# Designing a minibinder against a Bacteroidota nuclear pore complex subunit

Target, a nuclear pore complex subunit from Bacteroidota: MAEVIKIIGTEEVPTILLDAEDGIFEIVGRSFPENVERLYMPILEWLKEYITQPNPYTEFKFQLEYFNSSSARKIIEILFLLEKLDGTENEVKVIWCYGKDDEMIMAKGKEFMNLVKIPFELRAVD

Starting minibinder: QNYNSFDDFTDDDLARLGAYFQVDEEFEGDKDFSEFDREDYRRLKEYLRENFPFEELVDFLEEFQ

Here is the predicted structure of the unmutated complex.
């Protein structure tokens, strides 16, 4: 069983909550860390463990105001790992939240939605 | 899936590679990969061939498929 991850965000690092028992999977804020591997490697390792014994339903939320290209690559890796969850006994859904006036974040969400083969909802927020 | 050459990459493989390796805007233009026709994918494959080692592309695909 994967341990709970709770990273409190800064202006450059998102808040990340990964809690399988409570069913919370969220990446929120801004992502342009000085060391992208140091931030995301534990997240990817967590997900690789989680997908071996996943919950019946996984709802994974992204609510990002900004992210750089190195973070985008990690988001893609996360999405592809989440695709491995989708099956007959396990369901996965991605929620991509974007500010209602943030056309760039919305467009990035559409790009990711078209790239993966799992349920993917674009959700406007205030 | 066994990858022995660039001709073994499906359009889906090419789209995933393009997105991950962030093929520049000049190649993609304003098109989304869902709007790519056969010629667009041929050009993407040639771009990947010229800019990345084949083994690196295969390693990525095999890790996430």
């Amino acid at each position: 069983m994967a341990e709970v991850i709770k990273i409190i965000g800064t202006e450059e690092v998102p808040t990340i909550l990964l809690d399988a028992e409570d069913g919370i999977f969220e990446i929120v804020g801004r992502s342009f860390p000085e060391n992208v591997e140091r931030l995301y490697m534990p997240i990817l390792e967590w997900l690789k463990e989680y997908i071996t014994q996943p919950n019946p339903y996984t709802e994974f939320k992204f609510q990002l105001e900004y992210f750089n290209s190195s973070s985008a690559r990690k988001i893609i890796e996360i999405l592809f790992l989440l695709e491995k969850l989708d099956g007959t006994e396990n369901e996965v859904k991605v929620i991509w939240c974007y500010g209602k006036d943030d056309e760039m974040i919305m467009a990035k969400g559409k790009e990711f939605m078209n790239l993966v083969k799992i349920p993917f909802e674009l959700r406007a927020v205030d | 899936q066994n990858y022995n050459s660039f001709d073994d990459f499906t359009d889906d493989d090419l789209a995933r590679l393009g997105a991950y390796f962030q093929v520049d805007e000049e190649f993609e233009g304003d098109k989304d990969f869902s709007e790519f026709d056969r010629e667009d994918y041929r050009r993407l494959k040639e771009y990947l061939r010229e800019n990345f080692p084949f083994e690196e592309l295969v390693d990525f695909l095999e890790e996430f498929q």

All the structures and effects described here come from computer prediction rather than measurement.

## Around the target's N114 and L115

Is the binder's S34Y mutant predicted to bind more strongly or more weakly than the starting design? Neither, it is about on par. In the binder's loop, S34 only grazes the target's N114, whereas tyrosine rests against both K110 and N114. The binder's D32, however, loses its hydrogen bond to N114 and sits near the target's like-charged E111, which may cancel the gain. The starting design remains the incumbent, the best so far.

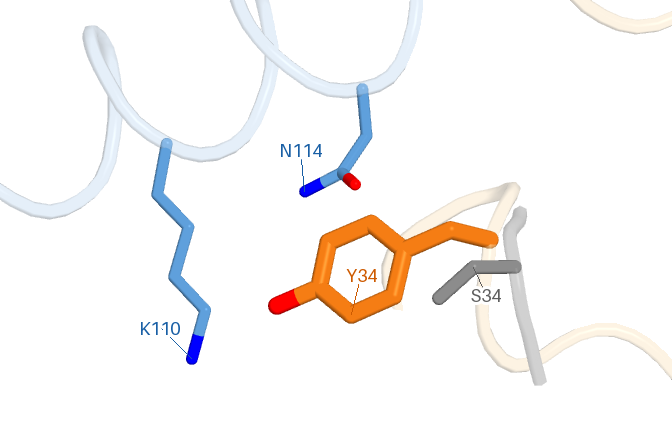
S34Y beside the target's K110 and N114, with the old side chain in gray, the new one in orange and target residues in blue. The close-ups each come from a single predicted structure, whose polar contacts are dashed; the discussion ignores those that don't recur across predictions.

Is D12M likely to gain or lose affinity? It is predicted to gain. In the binder's first helix, D12 forms a salt bridge with the target's K117, while methionine lies against both L115 and K117. Covering leucine and the greasy stem of lysine is probably worth more than an exposed charge pair. This mutant becomes the incumbent.

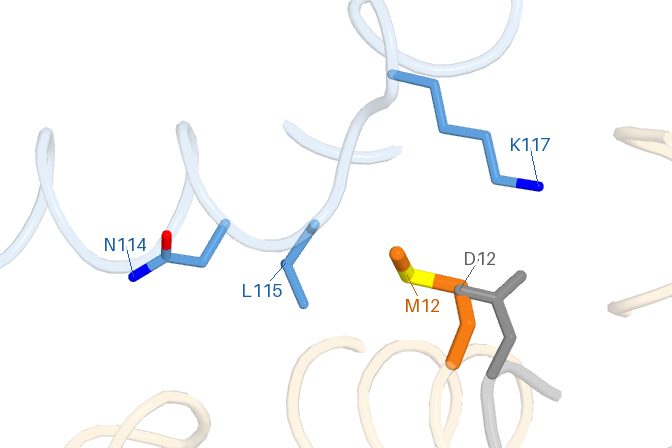
D12M with the target's N114, L115 and K117.

## The helical contacts and the loop

Does R16F+Y20R+Q22N+F64W at least match the incumbent? No, it is predicted to fall far short, and no reliable complex emerges. In the incumbent, R16 of helix 1 lies on the target's F80, pairs with E83 and hydrogen-bonds to the L115 backbone. The binder's Y20 covers the target's R73, I76 and E77, its Q22 bonds to the S69 backbone, and its F64 rests on E77 and F80. With so many contacts disturbed together, no single edit can be blamed, and none is kept.

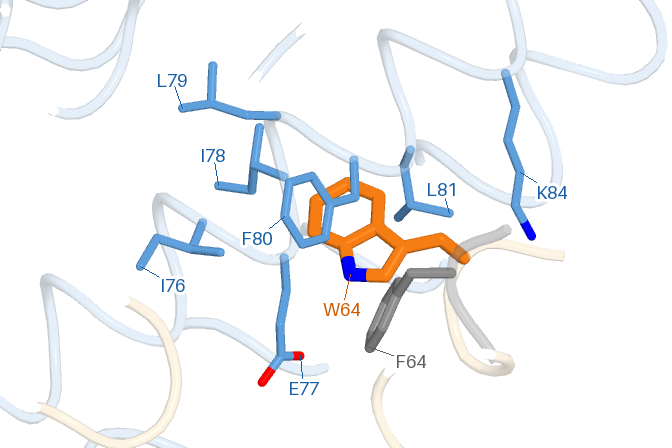
F64W, laid onto the earlier design's pose, with the target's I76, E77, I78, L79, F80, L81 and K84.

Is D32P a stronger or weaker binder in the prediction? Neither, it is about level. The binder's loop residue D32 now only brushes the target's K110 and N114, and proline only brushes E111. Little is at stake either way, and the incumbent stays.

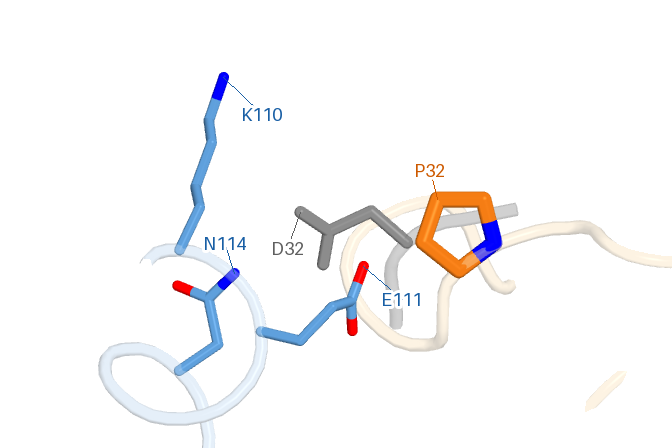
D32P with the target's K110, E111 and N114.

Should F33Y be expected to gain or lose affinity? Likely neither. The loop's F33 scarcely reaches the target's E111, and tyrosine finds no lasting partner for its hydroxyl. The binder's M12 also slips off the target's K117, at no apparent cost. The edit is not kept.

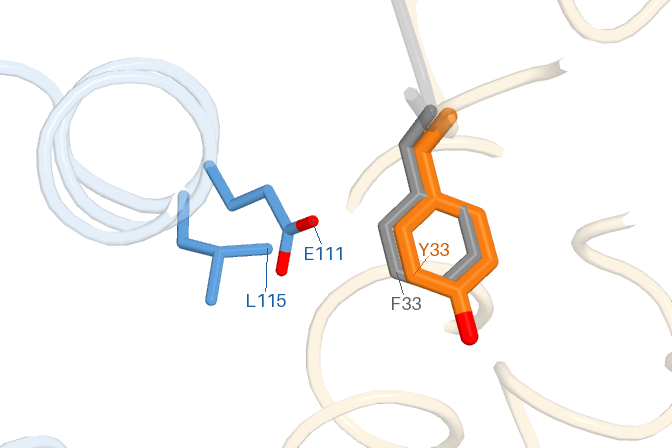
F33Y with the target's E111 and L115.

Does Q22I clear the bar set by the incumbent? Yes, and it is predicted to surpass it. The loop's Q22 touches the target's S69 and hydrogen-bonds to its backbone, whereas isoleucine makes no consistent contact. The benefit may be indirect, since the binder's D24 no longer sits near the target's E111, which would relieve repulsion between two acids. This mutant becomes the incumbent.

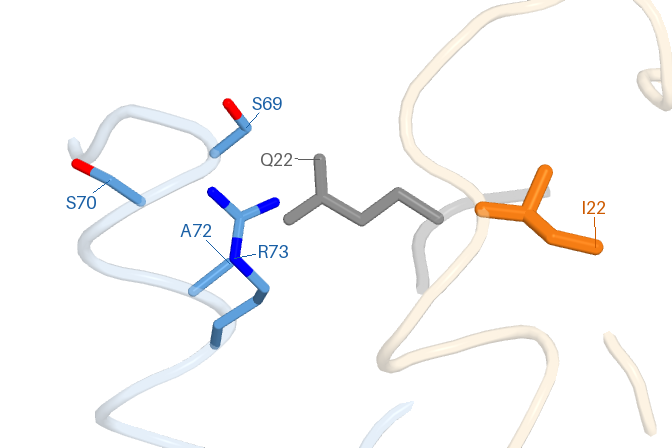
Q22I with the target's S69, S70, A72 and R73.

## Helix 3 and the loop

Is F64Y modelled as a stronger or weaker binder? Neither, it roughly ties. In the binder's third helix, F64 lies against the target's E77, F80 and L81. Tyrosine keeps that packing and adds a hydrogen bond to E77, which perhaps only repays the cost of drawing both polar groups out of water. The incumbent stays.

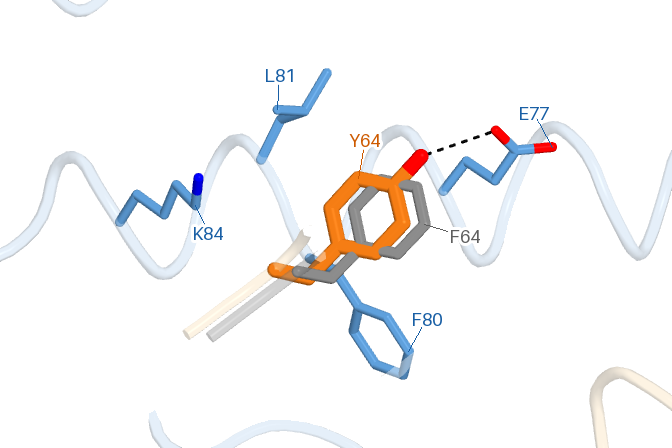
F64Y with the target's E77, F80, L81 and K84.

Is F60Y likely to gain or lose affinity? It is predicted to lose a great deal, with no dependable bound structure. The binder's F60, also in helix 3, sits against the target's F80. A hydroxyl may lack room or a bonding partner in this nonpolar contact, so the substitution tolerated at position 64 is rejected here.

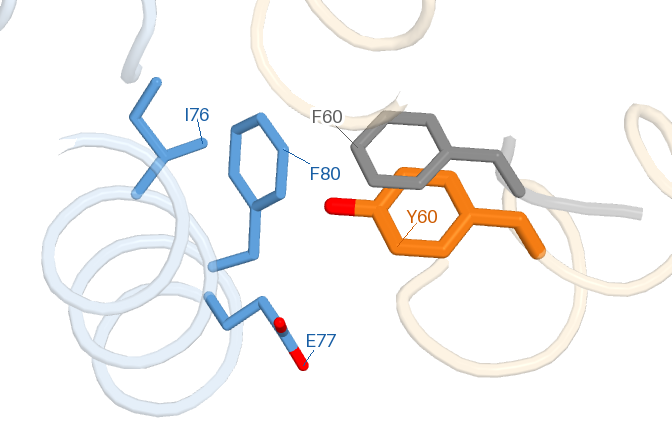
F60Y with the target's I76, E77 and F80.

Is G29P at least as good as the incumbent? Yes, it is predicted to match it, without replacing it. Neither glycine nor proline at this loop position keeps in touch with the target. The binder's D32 comes to rest against the target's E111, adding contact but also bringing like charges together.

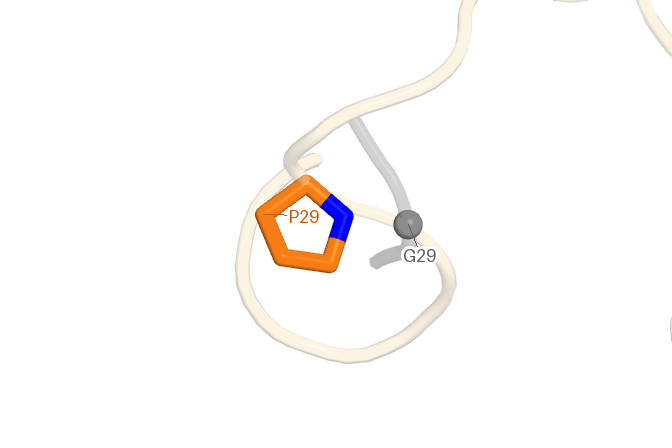
G29P, with the old binder laid onto the new pose and no target residue close enough to draw.

Is A15L+F33S+F64Y predicted to be stronger or weaker? Stronger. In helix 1, A15 grazes the target's L115, and leucine grazes N114 as well. Where F33 hardly met the target, serine hydrogen-bonds to E111 and N114, and its backbone also bonds to E111. The binder's Y64 again bonds to the target's E77, though its D32 lies near E111. Since F64Y alone was neutral, the serine's bonds are a plausible source of the gain, but no mutant isolates them. All three edits enter the incumbent.

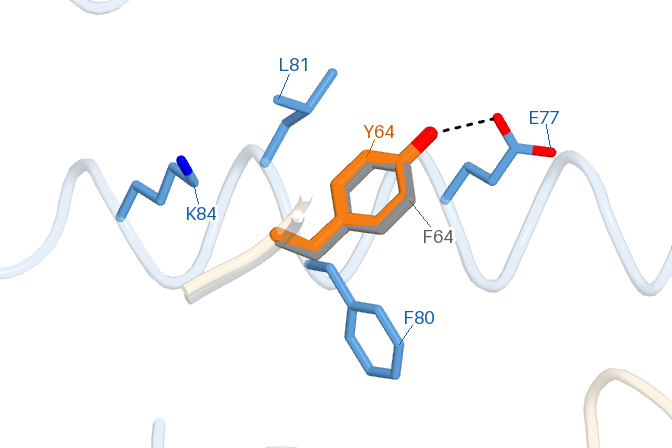
F64Y with the target's E77, F80, L81 and K84.

On this new incumbent, is G29P likely to gain or lose affinity? It is predicted to lose heavily, and the binder cannot be placed with confidence. G29 has no lasting target contact, so contacts do not explain the result. The same edit was harmless before, suggesting that its effect depends on the surrounding sequence. It is set aside.

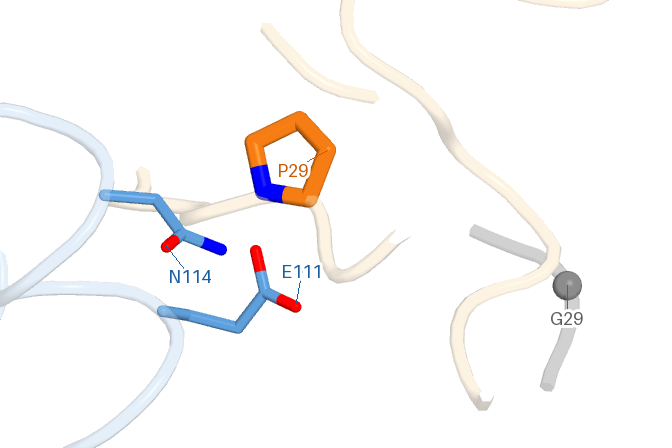
G29P, laid onto the earlier design's pose, with the target's E111 and N114.

## Helix 1 and its neighbours

Does L15I+Y20R+F60L+E63M meet the incumbent's standard? No, it is predicted to fall far below it, leaving no trustworthy arrangement. The binder's L15 and E63 touch the target only lightly, but Y20 covers the target's R73, I76 and E77, and F60 rests on F80. Losing both rings is a likely cause, and arginine at 20 might also be repelled by R73, though the edits cannot be separated. The incumbent stays.

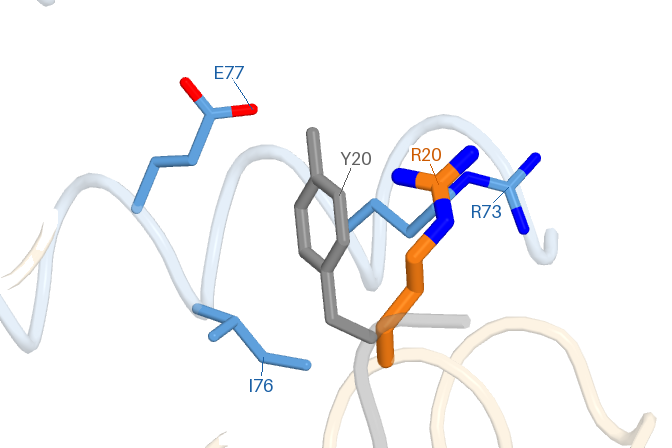
Y20R, laid onto the earlier design's pose, with the target's R73, I76 and E77.

Is V23P a stronger or weaker binder, as computed? Far weaker, with no clear binding mode, and it is dropped. The loop's V23 has no regular target contact to lose. Proline removes a backbone NH and restricts the chain, so it may distort the stretch just after helix 1.

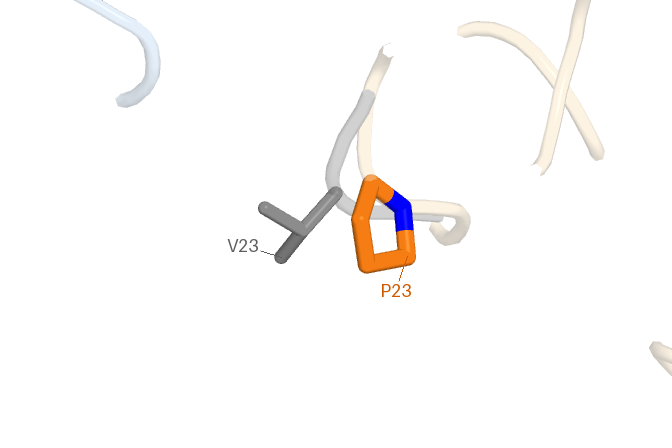
V23P, laid onto the earlier design's pose, with no target residue close enough to draw.

Is M12L+Y20F+S33A+E63Y expected to gain or lose affinity? It is likely to lose. Leucine at 12 keeps the contact with the target's L115 and adds K117, while tyrosine at 63 gains a hydrogen bond to K48. But phenylalanine at 20 gives up the hydrogen bond to the target's E77 and the contact with I76, and alanine at 33 merely leans on N114 instead of bonding to it and E111. The two missing hydroxyls may outweigh the gains. None of these edits is kept.

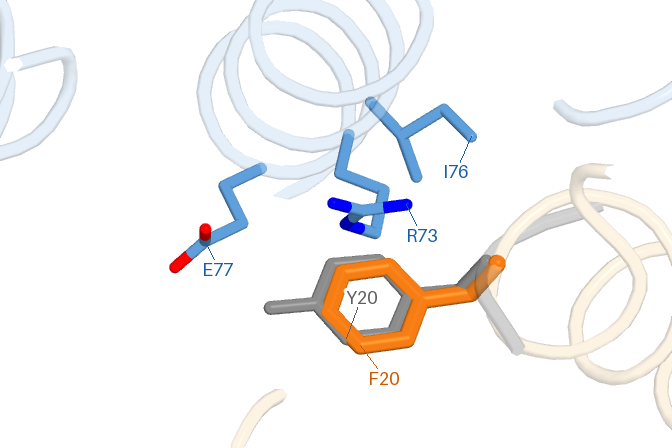
Y20F with the target's R73, I76 and E77.

Does L15Y+R16A+A19V+Y64W clear the bar? No, it is predicted to miss by a wide margin, and no convincing complex forms. Alanine cannot reproduce R16's reach to the target's F80, E83 and L115. Larger residues at 15 and 19 may crowd L115, and tryptophan may fit poorly where Y64 meets the target's E77, F80 and L81. Any of these could be responsible, and the incumbent stays.

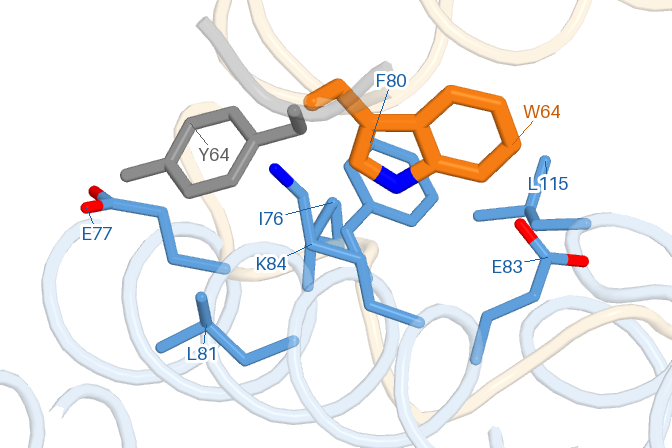
Y64W, laid onto the earlier design's pose, with the target's I76, E77, F80, L81, E83, K84 and L115.

## The loop and helix 2

Is S34T predicted to be stronger or weaker? Far weaker, with no settled position on the target, so it is discarded. The binder's S34 only skims the target's N114, which hardly accounts for such a loss. Tyrosine was tolerated here in the starting design, so size alone is an unlikely reason. Threonine's branch next to the backbone may instead upset the loop beside S33.

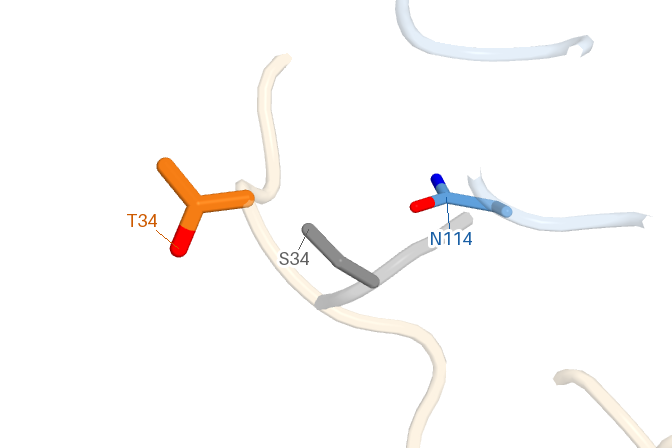
S34T, laid onto the earlier design's pose, with the target's N114.

Is I22L+E28R+G29P+D32P likely to gain or lose affinity? It is predicted to gain. Loop positions 22, 28 and 29 make no lasting target contact before or after. Proline at 32 gives up a hydrogen bond to the target's N114 but removes an acid from beside E111. Meanwhile the binder's V23 settles against the target's S69 and R73, and its D24 gains a hydrogen bond to S69. The edits seem to reshape the loop together, even with G29P among them, and all four pass into the incumbent.

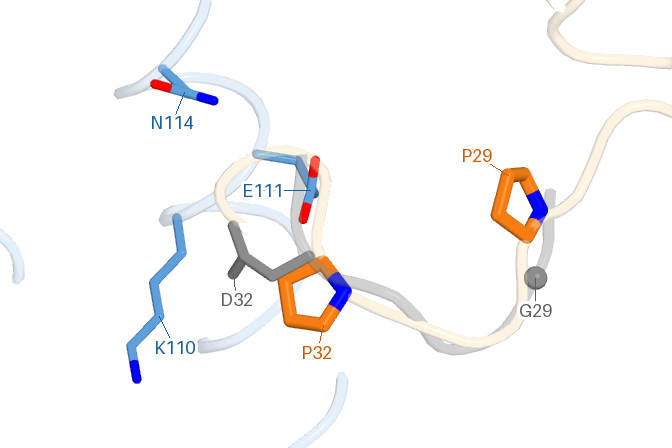
D32P and G29P with the target's K110, E111 and N114.

Does D40E hold its own against the incumbent? No, it is predicted to fall short. Neither acid at this helix 2 position keeps contact with the target. The binder's R28 does end up near the target's K108, so repulsion between positive charges may contribute indirectly. The incumbent stays.

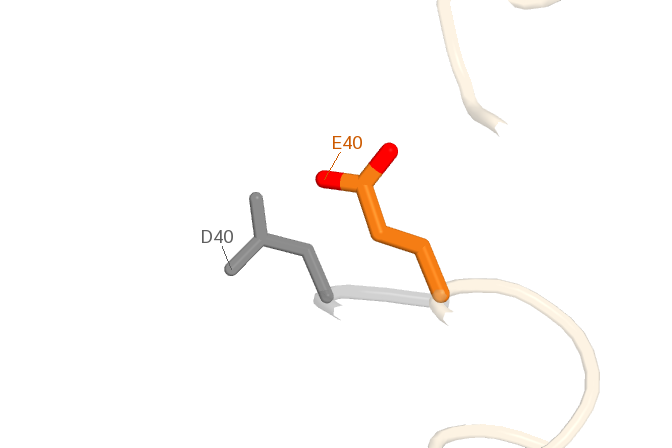
D40E, with no target residue close enough to draw.

Is D24N modelled as stronger or weaker? Far weaker. The loop's D24 hydrogen-bonds to the target's S69 and forms a salt bridge with R73, and asparagine keeps neither. The binder's V23 also leaves R73, and its M12 leaves the target's K117. Since the two side chains are similar in shape, the negative charge is probably what holds the loop here. The edit is rejected.

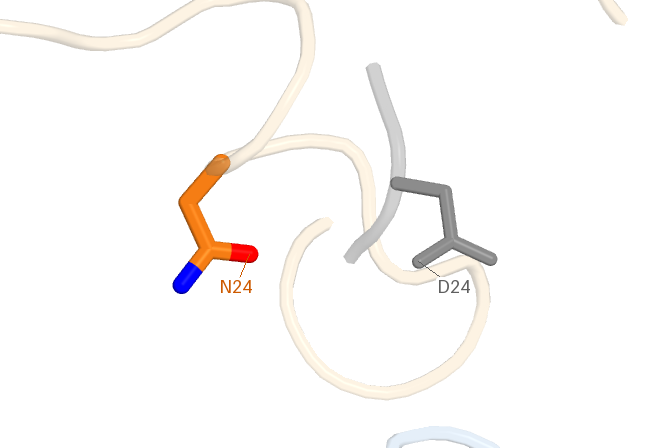
D24N, with the old binder laid onto the new pose and no target residue close enough to draw.

## The whole interface

The best design overall is the incumbent made by I22L+E28R+G29P+D32P. It differs from the start by D12M+A15L+Q22L+E28R+G29P+D32P+F33S+F64Y, has a confidently modelled interface and is predicted to bind far better.

Final sequence: QNYNSFDDFTDMDLLRLGAYFLVDEEFRPDKPSSEFDREDYRRLKEYLRENFPFEELVDFLEEYQ

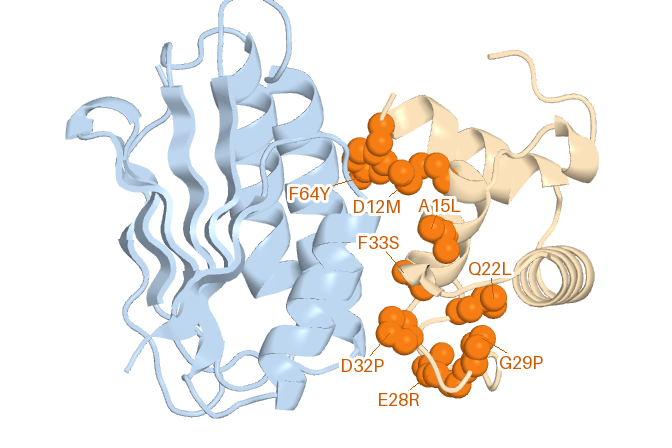
The whole final complex, with the target in pale blue, the binder in pale orange and side chains that differ from the start as orange spheres.

What does this target want from a binder? The predictions favor aromatic rings over the target's helical face from R73 to L81: tyrosine at binder position 20, hydrogen-bonded to E77, phenylalanine at 60 against F80, and phenylalanine or tyrosine at 64. They favor methionine over aspartate at 12, against the target's L115 and K117. The binder's R16, which spans the target's F80, E83 and L115, and its small A19 against L115 look worth keeping, although neither was changed alone.

In the binder's loop, the predictions favor aspartate at 24 for the target's S69 and R73, valine beside it at 23, and a nonpolar residue at 22. Serine at 33, bonded to the target's E111 and N114, also belongs to the favored combination.

The single edits to avoid are F60Y, V23P, D24N, S34T and, less severely, D40E. Arginine at binder position 20 and tryptophan at 64 appear only in combinations predicted to be far weaker. Like charges near the target's E111 or K108 call for caution, and proline at binder position 29 has to be judged together with the sequence around it.